Client: My target is a tail fiber protein from Thetidibacter halocola, or possibly one domain of it: MESYTGTIWLFGGNFCPVGTLPADGRTIAIQEYTALFSLFGTVYGGDGRTNFNLPNIPGPVDGTRYCVNFLGQYPSRS

My starting design is a nanobody: DVQLVESGGGSVQAGGSLRLSCAASGRTSSTSEYAWFRQAPGKEREFVVAIRLIDGSASYADSVKGRFTISVDNAKDTVYLQMNSLKPEDTAVYYCAAIRIFIRRGKVIYYWGLGTQVTVSS

In silico complex, binder last:
């Protein structure tokens, strides 16, 4: 089973893997991330017209971060 | 509400192997990930590896990639860390963690074990 859009994962680096974004509270465009918007709406902020926010979830120790999957259930079509 | 007990630590010479176990008990059904962390004396706790239970994929720290392997036996609620090609810099107390992720609330809860000592001599 592949990862679902909107799931988050702990990663041990200073970057998030391809197909994910940092869960650092950033504002992102609805047009670029429509599947995430359908799941999160403006729960974490944003204007809900052109943008919305990701959750802000820090990693448990320095050098880690949470990453939000945006490619959905079947990322193998890359 | 999850209790974690690590075992399998000990002393080994460089190049050797150890297998750590972490037995989870309590309300384990809502756990999103298991992870291993380590802390050497006088240093900050650092990430070693995490495994996502939904699909079994793992994320390793660069310093252990290719040498360490995490696995989970869901029937026994037990997490393993197979540590191969051990180096003196792997010496640390190793902690098991259970991670519950509440995505709708933007919240993560951590449950920590008490740790098991691993010592690698040159």
């Amino acid at each position: 089973m592949e990862s679902y859009t909107g799931t988050i994962w702990l990663f041990g680096g200073n970057f998030c893997p391809v197909g994910t974004l940092p869960a650092d509270g950033r504002t992102i465009a609805i047009q670029e991330y429509t599947a995430l918007f359908s799941l999160f709406g403006t729960v974490y902020g944003g204007d809900g017209r052109t943008n919305f926010n990701l959750p802000n979830i820090p990693g448990p120790v320095d050098g880690t971060r949470y990453c939000v999957n945006f490619l959905g259930q079947y990322p193998s079509r890359s | 509400d999850v209790q974690l007990v690590e075992s399998g630590g000990g002393s080994v010479q460089a190049g050797g192997s150890l297998r750590l176990s972490c037995a989870a008990s309590g309300r384990t059904s809502s756990t999103s990930e298991y992870a291993w962390f380590r802390q050497a004396p006088g240093k900050e706790r650092e990430f070693v590896v995490a495994i996502r239970l939904i699909d079994g994929s793992a994320s390793y720290a660069d310093s252990v990639k290719g040498r360490f392997t995490i696995s989970v036996d869901n029937a026994k609620d037990t997490v393993y860390l197979q540590m191969n090609s051990l180096k003196p810099e792997d010496t640390a107390v190793y902690y098991c963690a259970a991670i519950r992720i509440f995505i709708r609330r933007g919240k993560v809860i951590y449950y920590w074990g008490l740790g098991t000592q691993v010592t690698v001599s040159s």

How does it sit?

Consultant: All the structures and outcomes we discuss are computed, not measured. Numbering runs sequentially along each chain, without an antibody scheme. The binder's CDR1 and CDR2 gather around the target's Trp9, while its framework residues Phe37, Arg45 and Phe47 cover a patch including the target's Leu10, Pro60 and Val61. CDR3 reaches the target's Ile8, Tyr44, Ile57 and Tyr66.

Client: Take V108A in CDR3, where the binder's Val108 rests against the target's Ile57 and Tyr66.

Consultant: That is a predicted loss against the starting design, our current lead. The candidate has no reliable pose, so its contacts are unknown. Alanine may leave too little nonpolar surface in this arrangement.

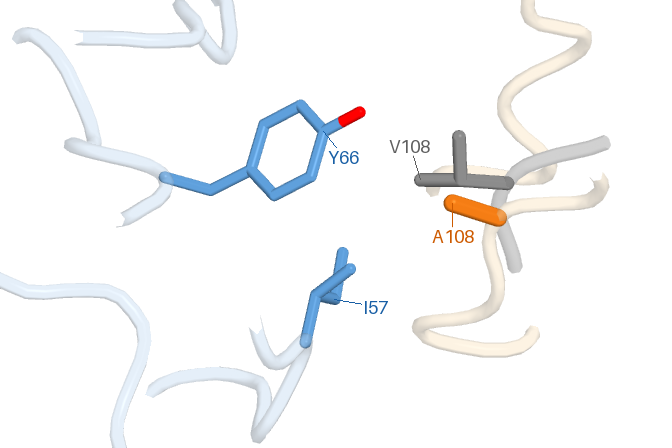
V108A beside the target's Ile57 and Tyr66, with the old side chain gray, the new one orange and target residues blue. These views use one predicted model apiece and draw its polar contacts as dashes; a bond that most other predictions lack is treated as absent in the text.

Client: What about R104K with Y110N? In CDR3, Arg104 grazes the target's Val43 and Tyr44, while Tyr110 lies against its Pro60 and hydrogen-bonds to its Tyr66.

Consultant: The pair brings a large predicted loss, with no dependable pose. Removing the ring from Pro60 could matter, but this candidate cannot separate the mutations.

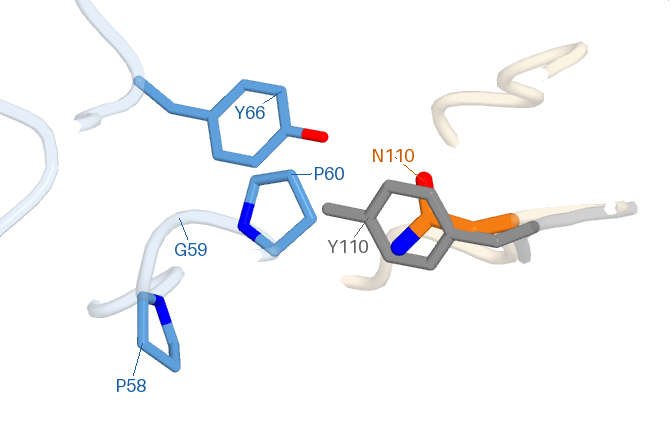
Y110N with the target's Pro60 and Tyr66.

Client: Suppose we combine E33W, I54M, R104A and V108A. Glu33 in CDR1 touches the target's Trp9 and hydrogen-bonds to its Leu10 backbone. Ile54 in CDR2 meets the target's Tyr4 and Trp9, and the other two sit as described.

Consultant: The predicted loss is large, and the placement uncertain. Tryptophan may be too bulky to preserve the backbone bond, though any of the four could contribute.

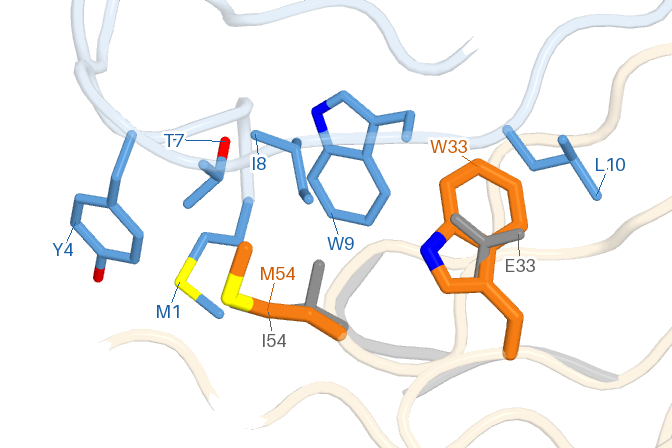
E33W and I54M laid onto the earlier design's pose, near the target's Tyr4, Trp9 and Leu10.

Client: And V108W, enlarging the valine that touches the target's Ile57 and Tyr66?

Consultant: It comes out as a predicted loss, without a trustworthy pose. The indole ring may crowd a space that accommodates valine.

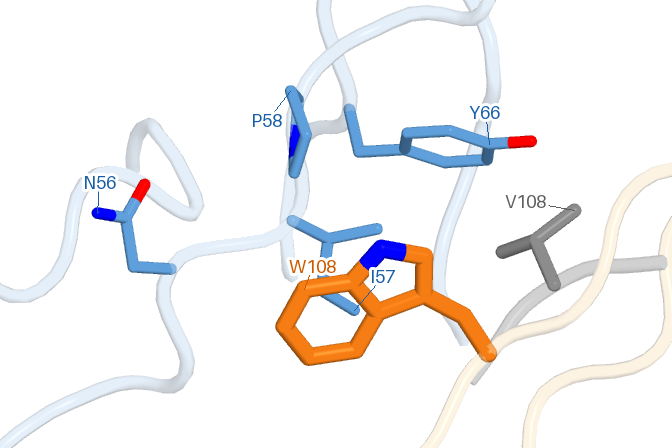
V108W near the target's Ile57 and Tyr66.

Client: Consider E33S, R52K, S59D and I103T. Glu33 and CDR2's Arg52 touch the target's Trp9. Ser59, also in CDR2, meets its Phe11 and bonds to its Gly12 backbone. Ile103 in CDR3 contacts its Ile8 and Phe40, with a backbone bond to Tyr44.

Consultant: Together they give a large predicted loss and no settled pose. Shorter or more polar side chains plausibly weaken several contacts at once.

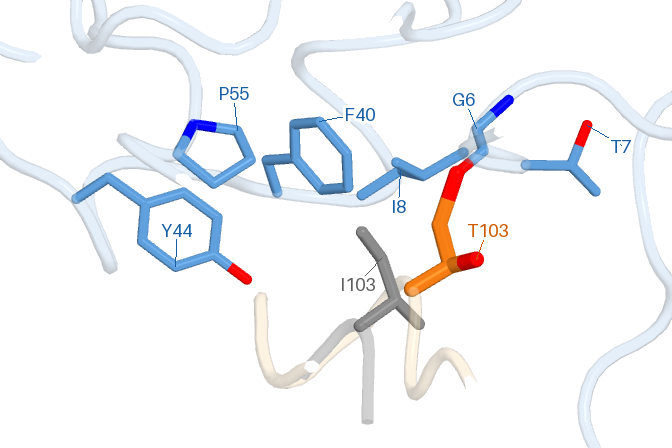
I103T among the target's Ile8, Phe40 and Tyr44.

Client: How about A50G, I54T, S59G and G106K? Ala50 in CDR2 brushes the target's Leu10, and Gly106 in CDR3 its Tyr44 and Ile57. Ile54 and Ser59 still meet its Trp9 and Phe11, respectively.

Consultant: A large loss is predicted, and no pose is convincing. New glycines might loosen CDR2, while replacing one might strain CDR3, but no single cause is isolated.

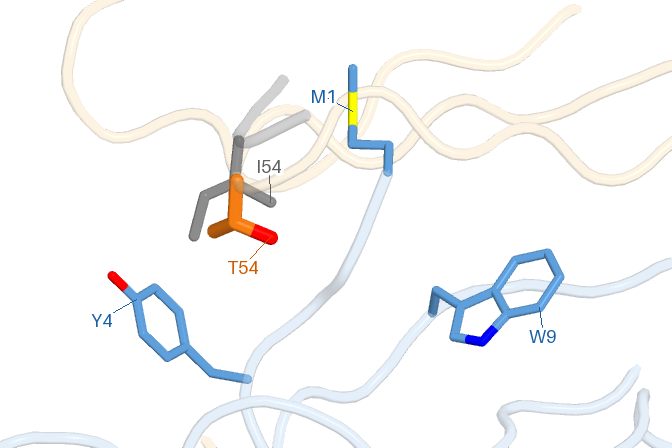
I54T near the target's Met1, Tyr4 and Trp9.

Client: What does Y110N do alone, replacing the ring that touches the target's Pro60 and bonds to its Tyr66?

Consultant: It produces a predicted loss, smaller than when paired with R104K. The pose is unreliable, but asparagine may be too short to maintain those contacts.

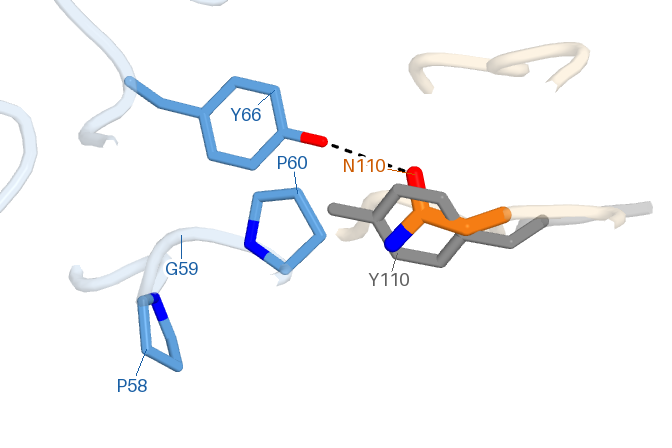
Y110N beside the target's Pro60 and Tyr66.

Client: Take I54E, S59N, I103V and Y110R. The old residues touch the target's Trp9, Phe11, Ile8 and Pro60, respectively.

Consultant: This candidate shows a large predicted loss and cannot be placed with confidence. Putting charge against aromatic rings while trimming nonpolar contact could be costly, though the effects are entangled.

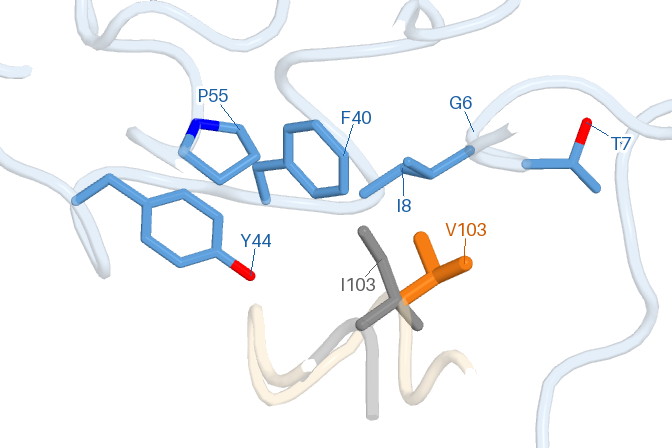
I103V near the target's Ile8, Phe40 and Tyr44.

Client: And R105M? That CDR3 arginine only skims the target's Tyr44.

Consultant: The prediction is essentially unchanged, so the starting design remains the current lead. Methionine skims Tyr44 too, suggesting that the charge here contributes little.

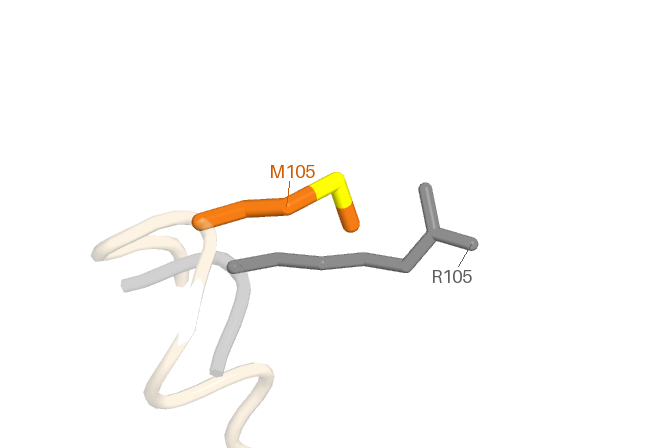
R105M, with no target residue close enough to be drawn.

Client: What about E33Q with S57I? Glu33 touches the target's Trp9 and bonds to its Leu10 backbone. The binder's Ser57, in CDR2, has no consistent contact.

Consultant: This is a predicted gain, and both mutations enter the current lead. Gln33 keeps those contacts and also nestles against Leu10. The binder's new Ile57 finds no stable partner, and Val108 loses touch with the target's Ile57. A neutral amide may suit this nonpolar patch better than a carboxylate, although S57I could share the credit.

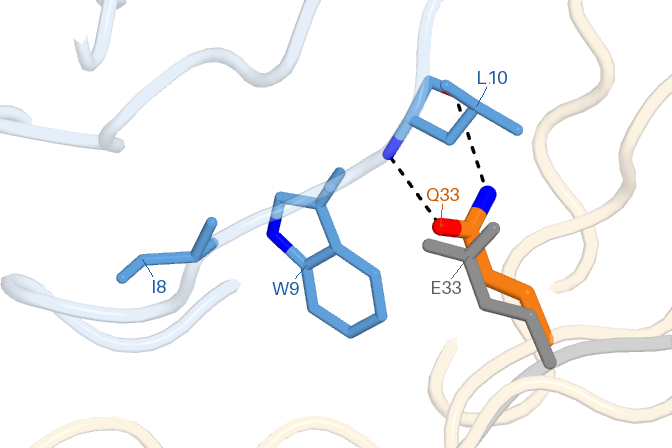
E33Q beside the target's Ile8, Trp9 and Leu10.

Client: Then Q33V, replacing that glutamine against the target's Trp9 and Leu10?

Consultant: A predicted loss follows. Valine makes no lasting contact, probably because it lacks both reach and a hydrogen-bonding side chain. Elsewhere, the binder's Ala50 and Ile57 pick up the target's Leu10 and Trp9, but Ile54 leaves Trp9 and Ile103 leaves Thr7. The binder's Glu44 also approaches the target's similarly charged Asp62.

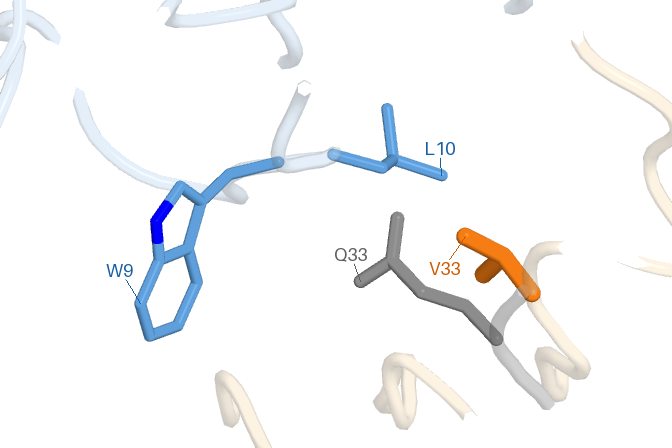
Q33V with the target's Trp9 and Leu10.

Client: What of R104I? In the current lead, Arg104 bonds to the target's Leu39 backbone and, through its own backbone, to the target's Tyr44.

Consultant: There is no appreciable predicted change, so it is not kept. Isoleucine retains the Tyr44 bond and drops the Leu39 bond, which therefore seems dispensable.

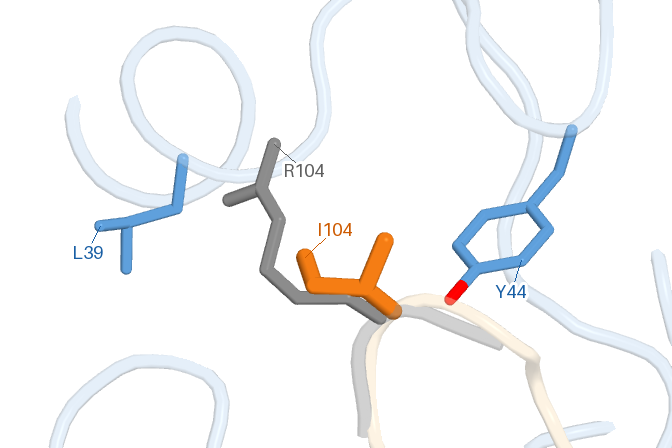
R104I near the target's Leu39 and Tyr44.

Client: Suppose we apply V108A to the current lead, where Val108 touches only the target's Tyr66.

Consultant: Here it yields a predicted gain and is carried forward. Alanine still meets Tyr66, and the binder's Tyr110 now leans on that ring too. Ile103 loses the target's Thr7, while Arg104 and Gly106 lose backbone bonds to its Tyr44. With valine already off the target's Ile57, shrinking it may cost little and let the loop resettle. The same mutation hurt the starting design, so context matters.

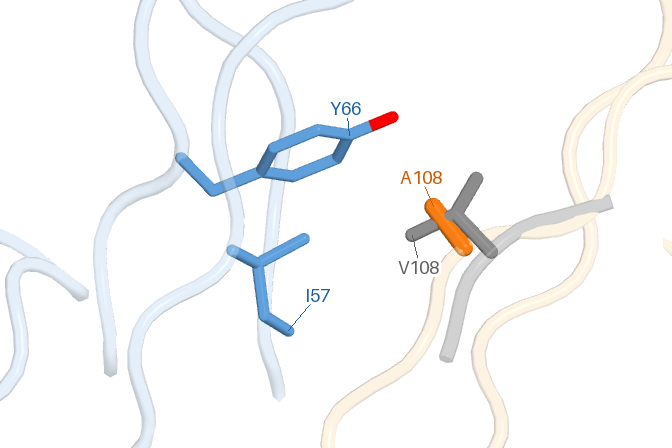
V108A with the target's Ile57 and Tyr66.

Client: And Y110E? Tyr110 now contacts the target's Pro60 and Tyr66, hydrogen-bonding to the latter.

Consultant: The result is a predicted gain, making this the current lead. Glutamate keeps the Pro60 contact and the hydrogen bond, but no longer lies against the Tyr66 ring. The binder's Ile99 gains that contact, while Ser59 loses its bond to the target's Gly12. Glutamate may have the reach that asparagine lacked, though they were tried in different backgrounds.

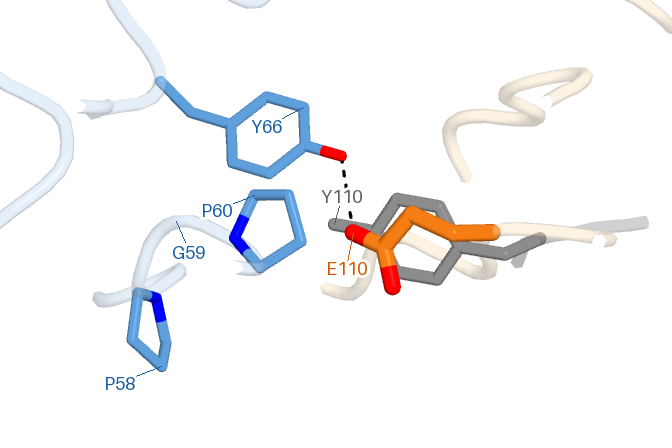
Y110E beside the target's Pro60 and Tyr66.

Client: How does I54V fare, shortening the residue against the target's Tyr4 and Trp9?

Consultant: Predicted binding stays about level, and the current lead keeps isoleucine. Valine holds Trp9 but lets go of Tyr4, suggesting that contact adds little.

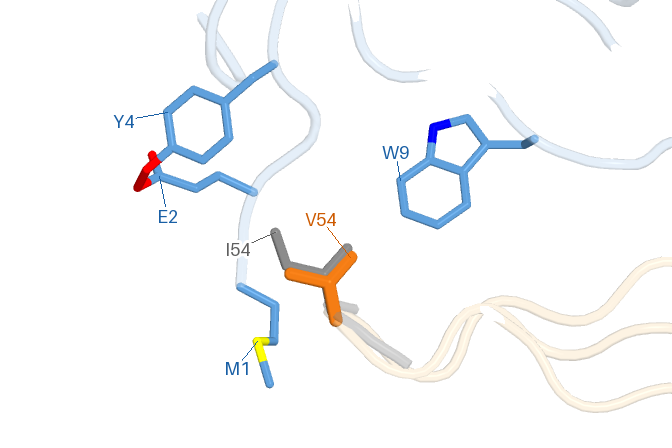
I54V near the target's Tyr4 and Trp9.

Client: Consider S32N with R52Q. Ser32 in CDR1 grazes the target's Trp9, and Arg52 rests on it.

Consultant: They amount to a predicted loss. Asn32 has no persistent contact, while Gln52 stays on Trp9. These small differences do not clearly explain the result or identify the responsible mutation.

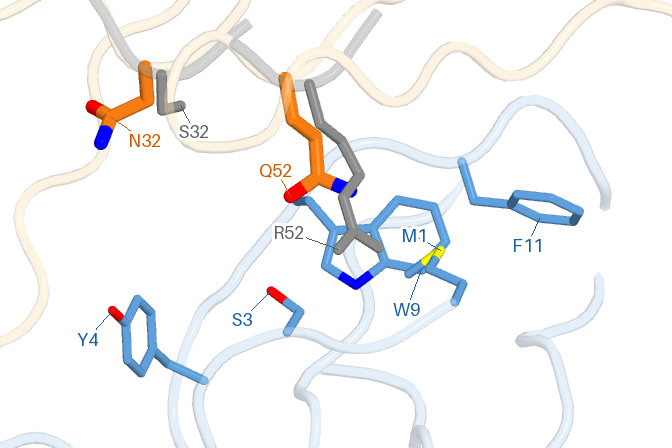
R52Q and S32N near the target's Tyr4, Trp9 and Phe11.

Client: What about T31V, R52Q, R100V and I103Y? Thr31 in CDR1 and Arg100 in CDR3 have no regular target contact, and Arg52 rests on the target's Trp9. Ile103 touches its Ile8 and makes a backbone bond to its Tyr44.

Consultant: The combination earns a predicted gain, and all four join the current lead. Neither valine engages the target, and Gln52 remains on Trp9. Tyr103 preserves both earlier contacts and adds a hydrogen bond to the Ile8 backbone. That bond is a plausible contributor, but no candidate isolates it.

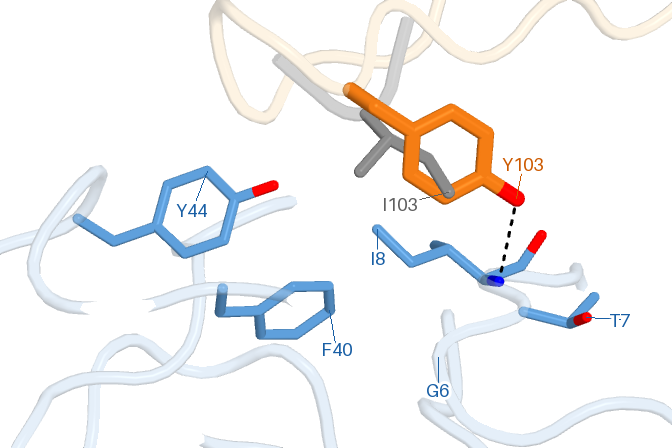
I103Y among the target's Ile8, Phe40 and Tyr44.

Client: Which design is best overall?

Consultant: That one, with a confidently modelled interface and a large predicted gain over the start. It carries T31V, E33Q, R52Q, S57I, R100V, I103Y, V108A and Y110E.

Its sequence is: DVQLVESGGGSVQAGGSLRLSCAASGRTSSVSQYAWFRQAPGKEREFVVAIQLIDGIASYADSVKGRFTISVDNAKDTVYLQMNSLKPEDTAVYYCAAIVIFYRRGKAIEYWGLGTQVTVSS

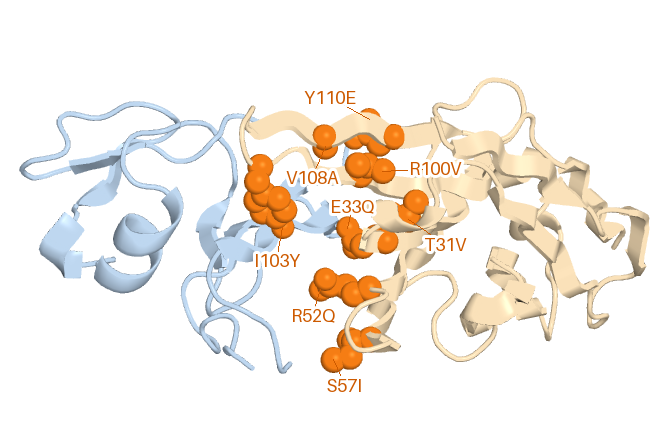
The whole final complex, with the target pale blue, the binder pale orange and side chains that differ from the start as orange spheres.

Client: So what does this target want from a binder?

Consultant: The predictions favor nonpolar cover over the target's Ile8, Trp9, Leu10, Pro60, Val61 and Tyr66, secured by hydrogen bonds. The binder's Phe37, Phe47, Ile99 and Ile101 supply much of that cover, although none was varied.

On the binder, they favor a long polar side chain at 33, such as glutamine, to reach the target's Leu10 backbone. Around the target's Tyr66, they favor glutamate at 110 and, in the later background, small alanine at 108. Tyrosine at 103 both covers the target's Ile8 and bonds to its backbone, though its support comes from a combined candidate. Positions 54, 104 and 105 tolerate the nonpolar replacements tried singly.

They argue against valine at 33, and against tryptophan at 108 or asparagine at 110 in the starting background. Changing several contact residues at once usually brings a predicted loss. The binder's Glu44 also remains near the target's Asp62, a possible repulsion that no mutation directly tests.